The starting design is a 67-residue minibinder that lays its second and third helices against a helix of its target, a DUF6957 domain-containing protein from Pseudomonas.

Target sequence: MSAILLELEDLLYGGGEPMNGFSGEIWEAEVEALLSFPNKPFCLVRDWRIIEIEVDDAYRKSLAEDGLMPFVLYARSVVMHSTGKRQPNDWVRSTFQRSLTRDYVFESVNTAYVLIGRGVRKKGSGRAVCSIGR

Starting design: NELKELYKKILAEEDLEKLRGYLKEFFKAFLAYHRKQQQGLDPGSPEYQEYMKLFQEVAEIYYRVFQ

The binder's Phe27, Phe30 and Phe55 cover a hydrophobic strip formed by target Trp27, Val31, Leu34 and Leu35. Around it, binder Arg20, Lys24 and Arg35 form salt bridges with target Glu28, Glu25 and Glu30, respectively.

All structures and effects here are computed rather than measured, with each outcome coming from a comparison of predicted interfaces. Each mutant is built on the running best, and its substitutions carry forward only if it improves on that design.

## Mutant 1: Gln38→Asn

Binder Gln38, on helix 2, grazes target Ser82 and Thr83. Shortening it seems not to matter for predicted binding. Asn38 still brushes target Thr83, and so light a contact probably contributes little.

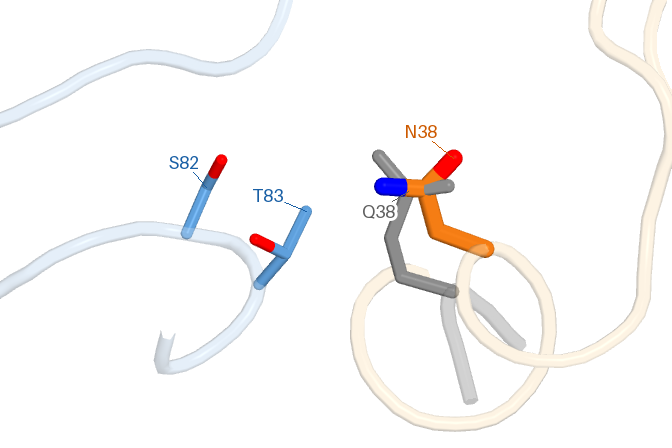
Gln38→Asn beside target Ser82 and Thr83, with the old side chain gray, the new one orange and target residues blue. The close-ups each come from a single predicted structure, whose polar contacts are dashed; the text goes by what most predictions agree on, which may be fewer bonds.

## Mutant 2: His34→Arg and Tyr63→Arg

Binder His34 rests on target Leu34, while binder Tyr63 hydrogen-bonds to target Glu32 and touches Leu35. Against the running best, the pair likely loses on predicted binding. Arg34 adds a hydrogen bond to the backbone of target Pro38. Arg63 pairs with target Glu32 but also nears target Arg102, so charge repulsion may contribute.

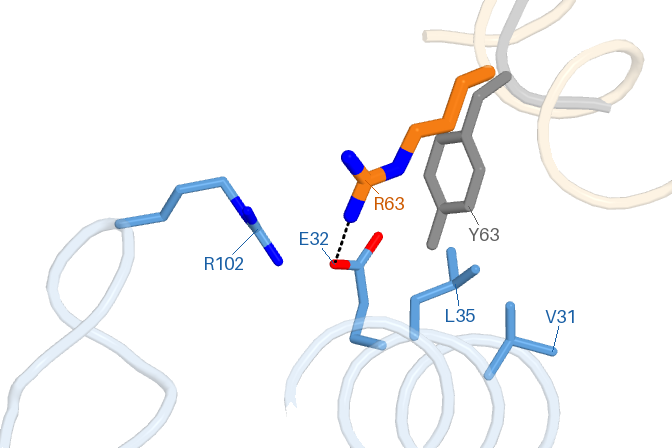
Tyr63→Arg with target Glu32, Leu35 and Arg102.

## Mutant 3: Leu31→Tyr

Binder Leu31, on helix 2, lies against target Glu30. The binder with tyrosine here is predicted to underperform the running best. The ring reaches target Phe42 and Met80, but binder Arg35 loses its salt bridge and binder Phe55 leaves target Val31. Accommodating the hydroxyl-bearing ring may unsettle its neighbors.

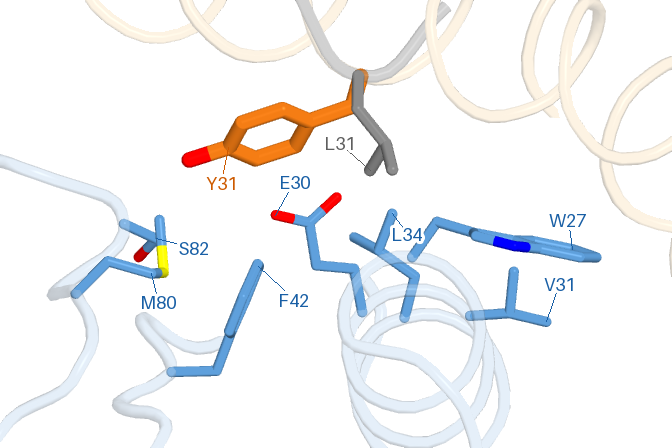
Leu31→Tyr with target Glu30, Phe42 and Met80.

## Mutant 4: Gln39→Ile

Binder Gln39, on helix 2, has no lasting contact with the target. Introduced into the running best, isoleucine produces essentially no change in computed binding. It too stays clear of the target, which probably explains the tie, although binder Arg20 loses its salt bridge.

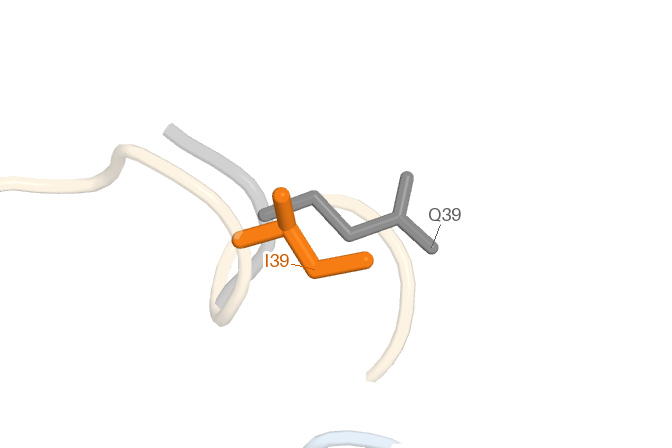
Gln39→Ile, with no target residue near enough to draw.

## Mutant 5: Phe27→Trp

Binder Phe27, on helix 2, sits against target Trp27 and Val31. Tryptophan seems to hurt predicted binding severely. The binder can no longer be placed reliably, perhaps because the larger ring does not fit.

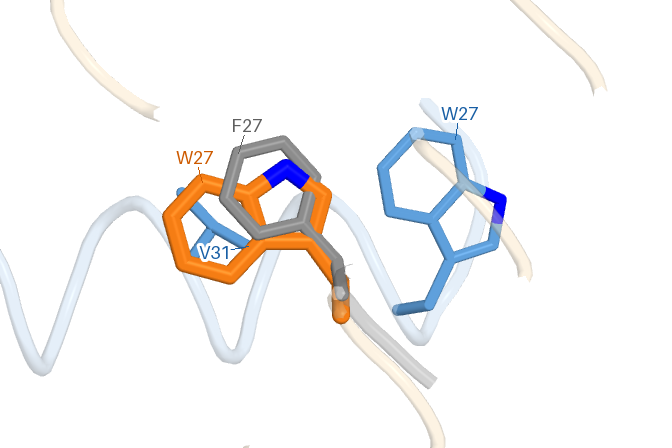
Phe27→Trp with target Trp27 and Val31.

## Mutant 6: Phe55→Val and Tyr63→Ile

On binder helix 3, Phe55 covers target Val31, Leu34 and Leu35, and Tyr63 meets target Glu32 and Leu35. The pair is expected to lose heavily to the running best. Neither new residue keeps a stable contact, suggesting that these shorter, branched side chains cannot span the gap.

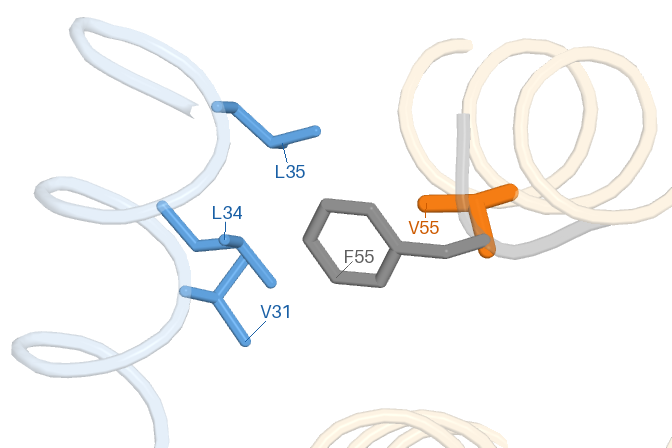
Phe55→Val with target Val31, Leu34 and Leu35.

## Mutant 7: Arg35→Lys

Binder Arg35 forms a salt bridge with target Glu30. The lysine mutant roughly matches the running best in modelled binding. Lys35 only skims target Ser82, while binder Tyr48 gains a hydrogen bond to target Asn39. The bridge may be dispensable, or the new bond may offset its loss.

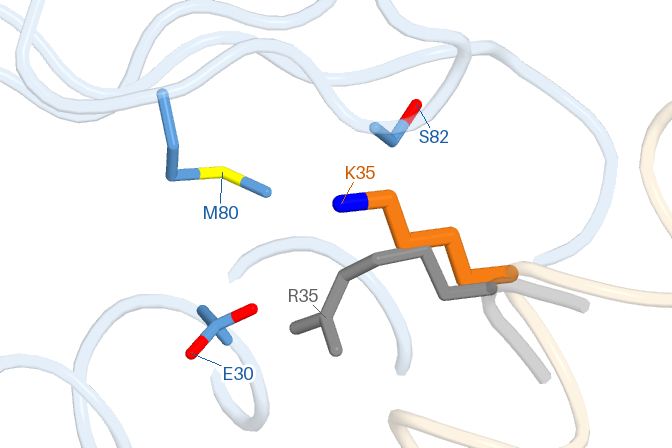
Arg35→Lys with target Glu30, Met80 and Ser82.

## Mutant 8: Phe27→Tyr and Leu31→Asn

Binder Phe27 contacts target Trp27 and Val31, and binder Leu31 contacts target Glu30. Together the substitutions produce a large loss in predicted binding. No dependable pose emerges. Both add polarity near the hydrophobic strip, and either could be responsible.

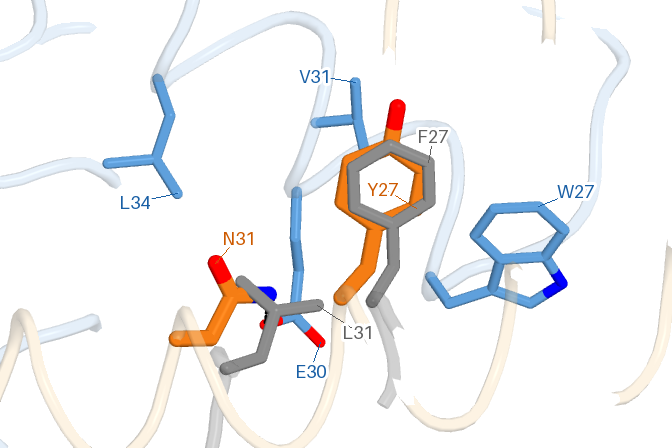
Phe27→Tyr and Leu31→Asn with target Trp27, Glu30, Val31 and Leu34.

## Mutant 9: Phe55→Gln

Binder Phe55 spans target Val31, Leu34 and Leu35. Glutamine seems to hurt computed binding greatly. It merely brushes target Leu34 and Pro38, the binder shifts, and its Lys24 and Arg35 lose their salt bridges. A polar amide is probably a poor anchor on this greasy patch.

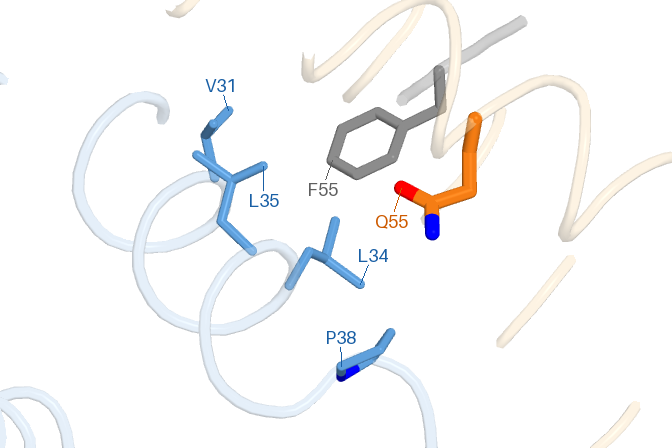
Phe55→Gln with target Val31, Leu34, Leu35 and Pro38.

## Mutant 10: Phe55→Lys and Ala59→Tyr

Binder Ala59 sits one turn from Phe55, and both touch target Leu35. Against the running best, this pair likely loses by a wide margin in predicted binding. Tyr59 reaches target Val31 and Leu35, but Lys55 makes no lasting contact and the binder moves. The added ring apparently cannot make up for the missing one.

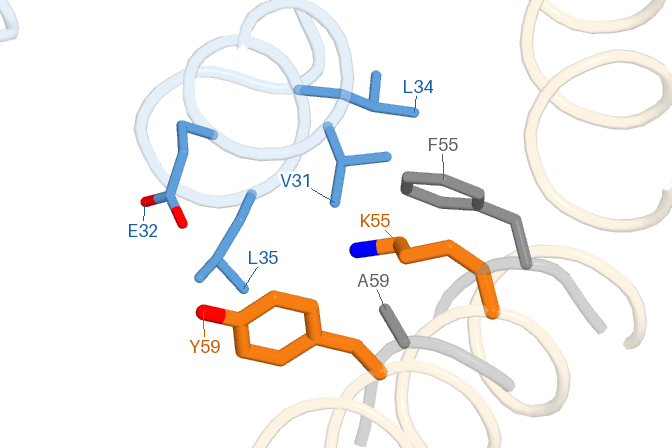
Phe55→Lys and Ala59→Tyr with target Val31, Glu32, Leu34 and Leu35.

## Mutant 11: Arg20→Lys and Phe55→His

Binder Arg20 pairs with target Glu28, and binder Phe55 covers the hydrophobic strip. This mutant is predicted to fall far below the running best. Its placement is too uncertain to read contacts. Histidine's polarity is a plausible cause, though the two effects cannot be separated.

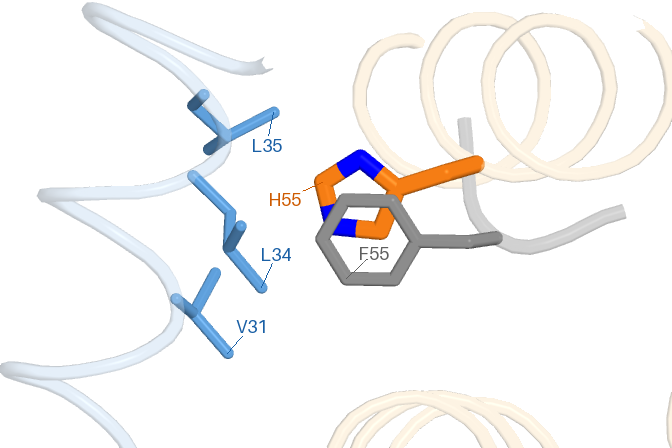
Phe55→His with target Val31, Leu34 and Leu35.

## Mutant 12: Phe55→Leu

Leucine replaces the binder ring that lies across target Val31, Leu34 and Leu35. The substitution produces a loss in modelled binding. Leu55 holds both target leucines but misses Val31, and binder Arg20 and Lys24 lose their salt bridges. The loss is milder than with glutamine, suggesting that both hydrophobicity and reach matter.

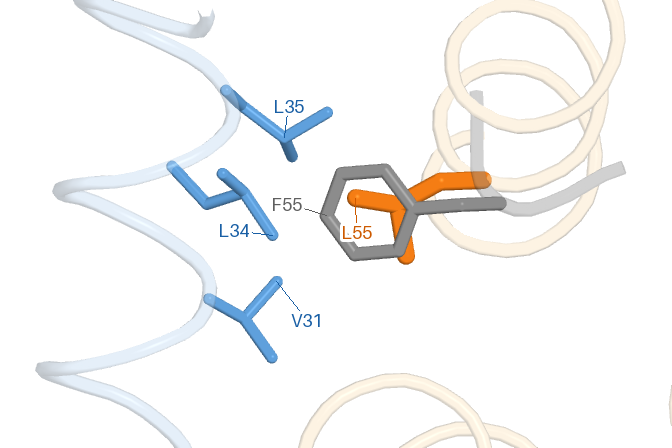
Phe55→Leu with target Val31, Leu34 and Leu35.

## Mutant 13: Phe27→Val

Binder Phe27 leans on target Trp27 and Val31. Valine seems to hurt predicted binding. It touches the same residues, but the surrounding salt bridges rearrange, with binder Lys24 and Arg35 losing theirs. Taken with the tryptophan result, this suggests a site sized for phenylalanine.

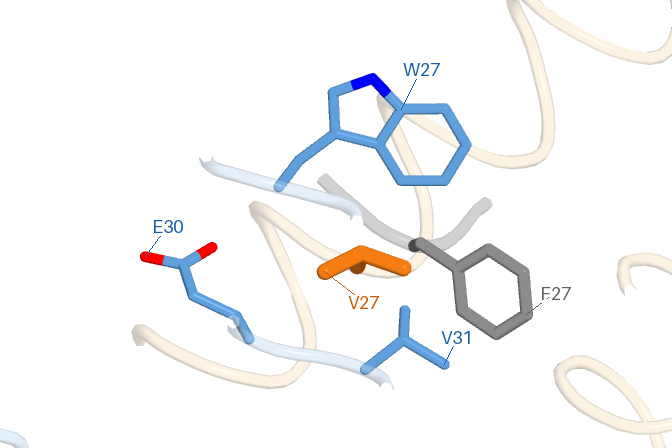
Phe27→Val with target Trp27, Glu30 and Val31.

## Mutant 14: Leu31→Phe

Binder Leu31 rests against target Glu30. Phenylalanine likely wins on predicted binding, and this mutant becomes the running best. Phe31 keeps that contact and adds target Val31, Leu34 and Phe42, with nothing lost elsewhere. The ring appears to fill a hydrophobic space that leucine underfills and that tolerates tyrosine's hydroxyl poorly.

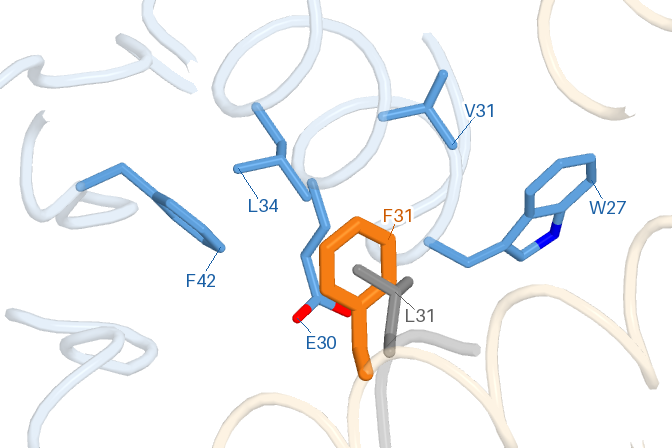
Leu31→Phe with target Glu30, Val31, Leu34 and Phe42.

## Mutant 15: Arg20→Ile and Phe31→Arg

Binder Arg20 bridges to target Glu28, and binder Phe31 nestles among target Glu30, Val31, Leu34 and Phe42. The mutant is expected to underperform the running best badly. No reliable pose remains. Removing a salt bridge and pushing a charge toward hydrophobic residues could both contribute.

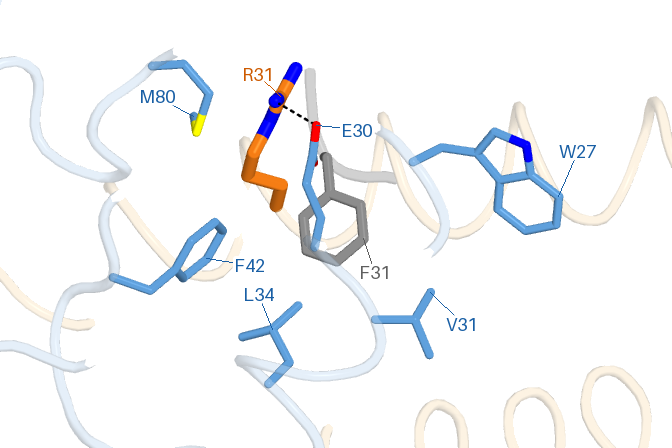
Phe31→Arg with target Glu30, Val31, Leu34 and Phe42.

## Mutant 16: Lys28→Glu and Met52→Tyr

In the running best, Lys28 on helix 2 grazes target Trp27, and Met52 on helix 3 contacts target Leu34. The substitutions produce a gain in computed binding, and both carry forward. Glu28 lies more fully against target Trp27, and Tyr52 keeps the contact with target Leu34. Binder Arg35 now reaches target Met80, and binder Tyr63 reaches target Val31. Closer overall packing may explain the gain, but neither substitution can be credited alone.

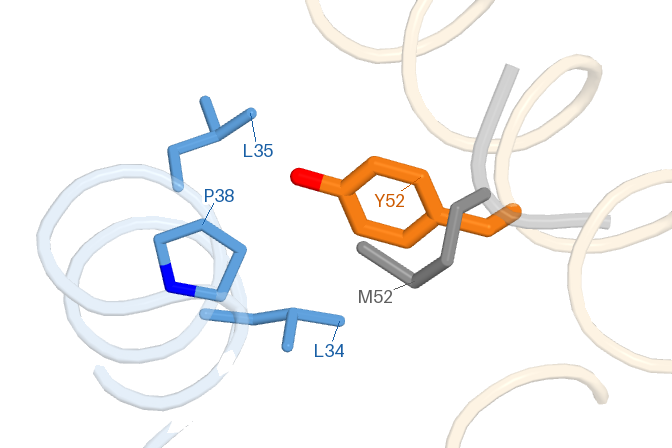
Met52→Tyr with target Leu34, Leu35 and Pro38.

## Mutant 17: His34→Arg

Binder His34 now rests on target Phe42. Arginine seems to make little difference to predicted binding. It settles on target Leu34, perhaps compensating as binder Phe31 and Arg35 lose touch with target Phe42 and Met80, respectively.

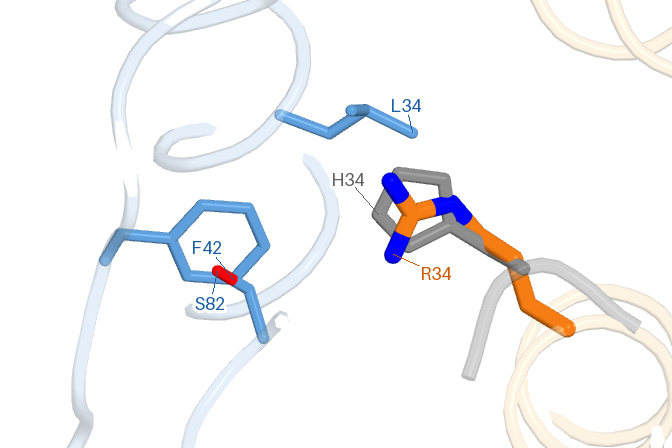
His34→Arg with target Leu34, Phe42 and Ser82.

## Mutant 18: Phe31→Lys and Tyr51→Lys

Binder Phe31 contacts target Glu30, Val31, Leu34 and Phe42, while binder Tyr51 has no stable target contact. The pair likely loses heavily on modelled binding. Lys31 forms a salt bridge with target Glu30 but gives up the ring's other contacts, and binder Lys24 and Arg35 lose their bridges. Lost packing is a likely cause, though Lys51 may contribute.

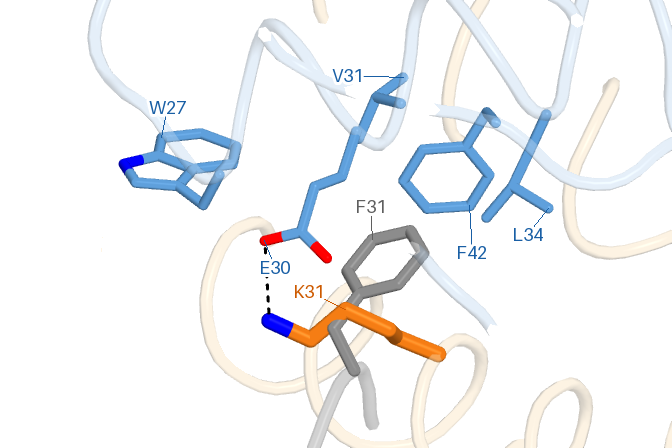
Phe31→Lys with target Glu30, Val31, Leu34 and Phe42.

## What the predictions favor

The overall best is mutant 16, which carries Lys28→Glu, Leu31→Phe and Met52→Tyr. Its interface is modelled with confidence, and it is predicted to bind far better than the starting design.

Final design: NELKELYKKILAEEDLEKLRGYLKEFFEAFFAYHRKQQQGLDPGSPEYQEYYKLFQEVAEIYYRVFQ

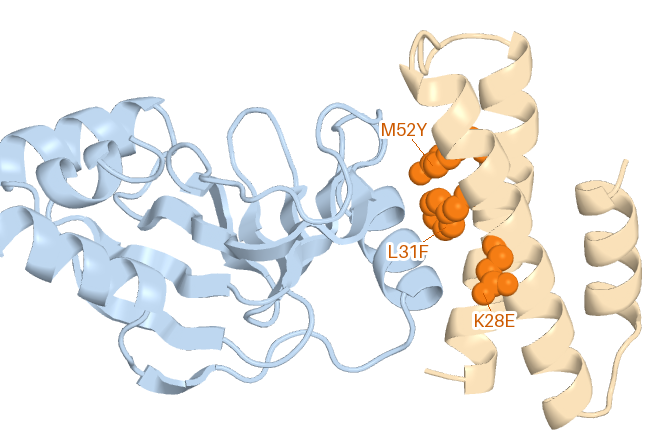
The final complex, with the target pale blue, the binder pale orange and the side chains that differ from the start as orange spheres.

The predictions favor phenylalanine at binder positions 27, 31 and 55, together covering target Trp27, Val31, Leu34, Leu35 and Phe42. They also favor binder Glu28 and Tyr52 as a pair. Around this core, the best design keeps Arg20, Lys24 and Arg35 opposite target glutamates, and its Tyr62 and Tyr63 against the target helix. Binder positions 34, 35, 38 and 39 tolerate the single substitutions tried.

At the three core positions, the predictions argue against polar or charged side chains and smaller aliphatic ones. Even close aromatic relatives, tryptophan at 27 and tyrosine at 31, fare worse than a plain phenyl ring.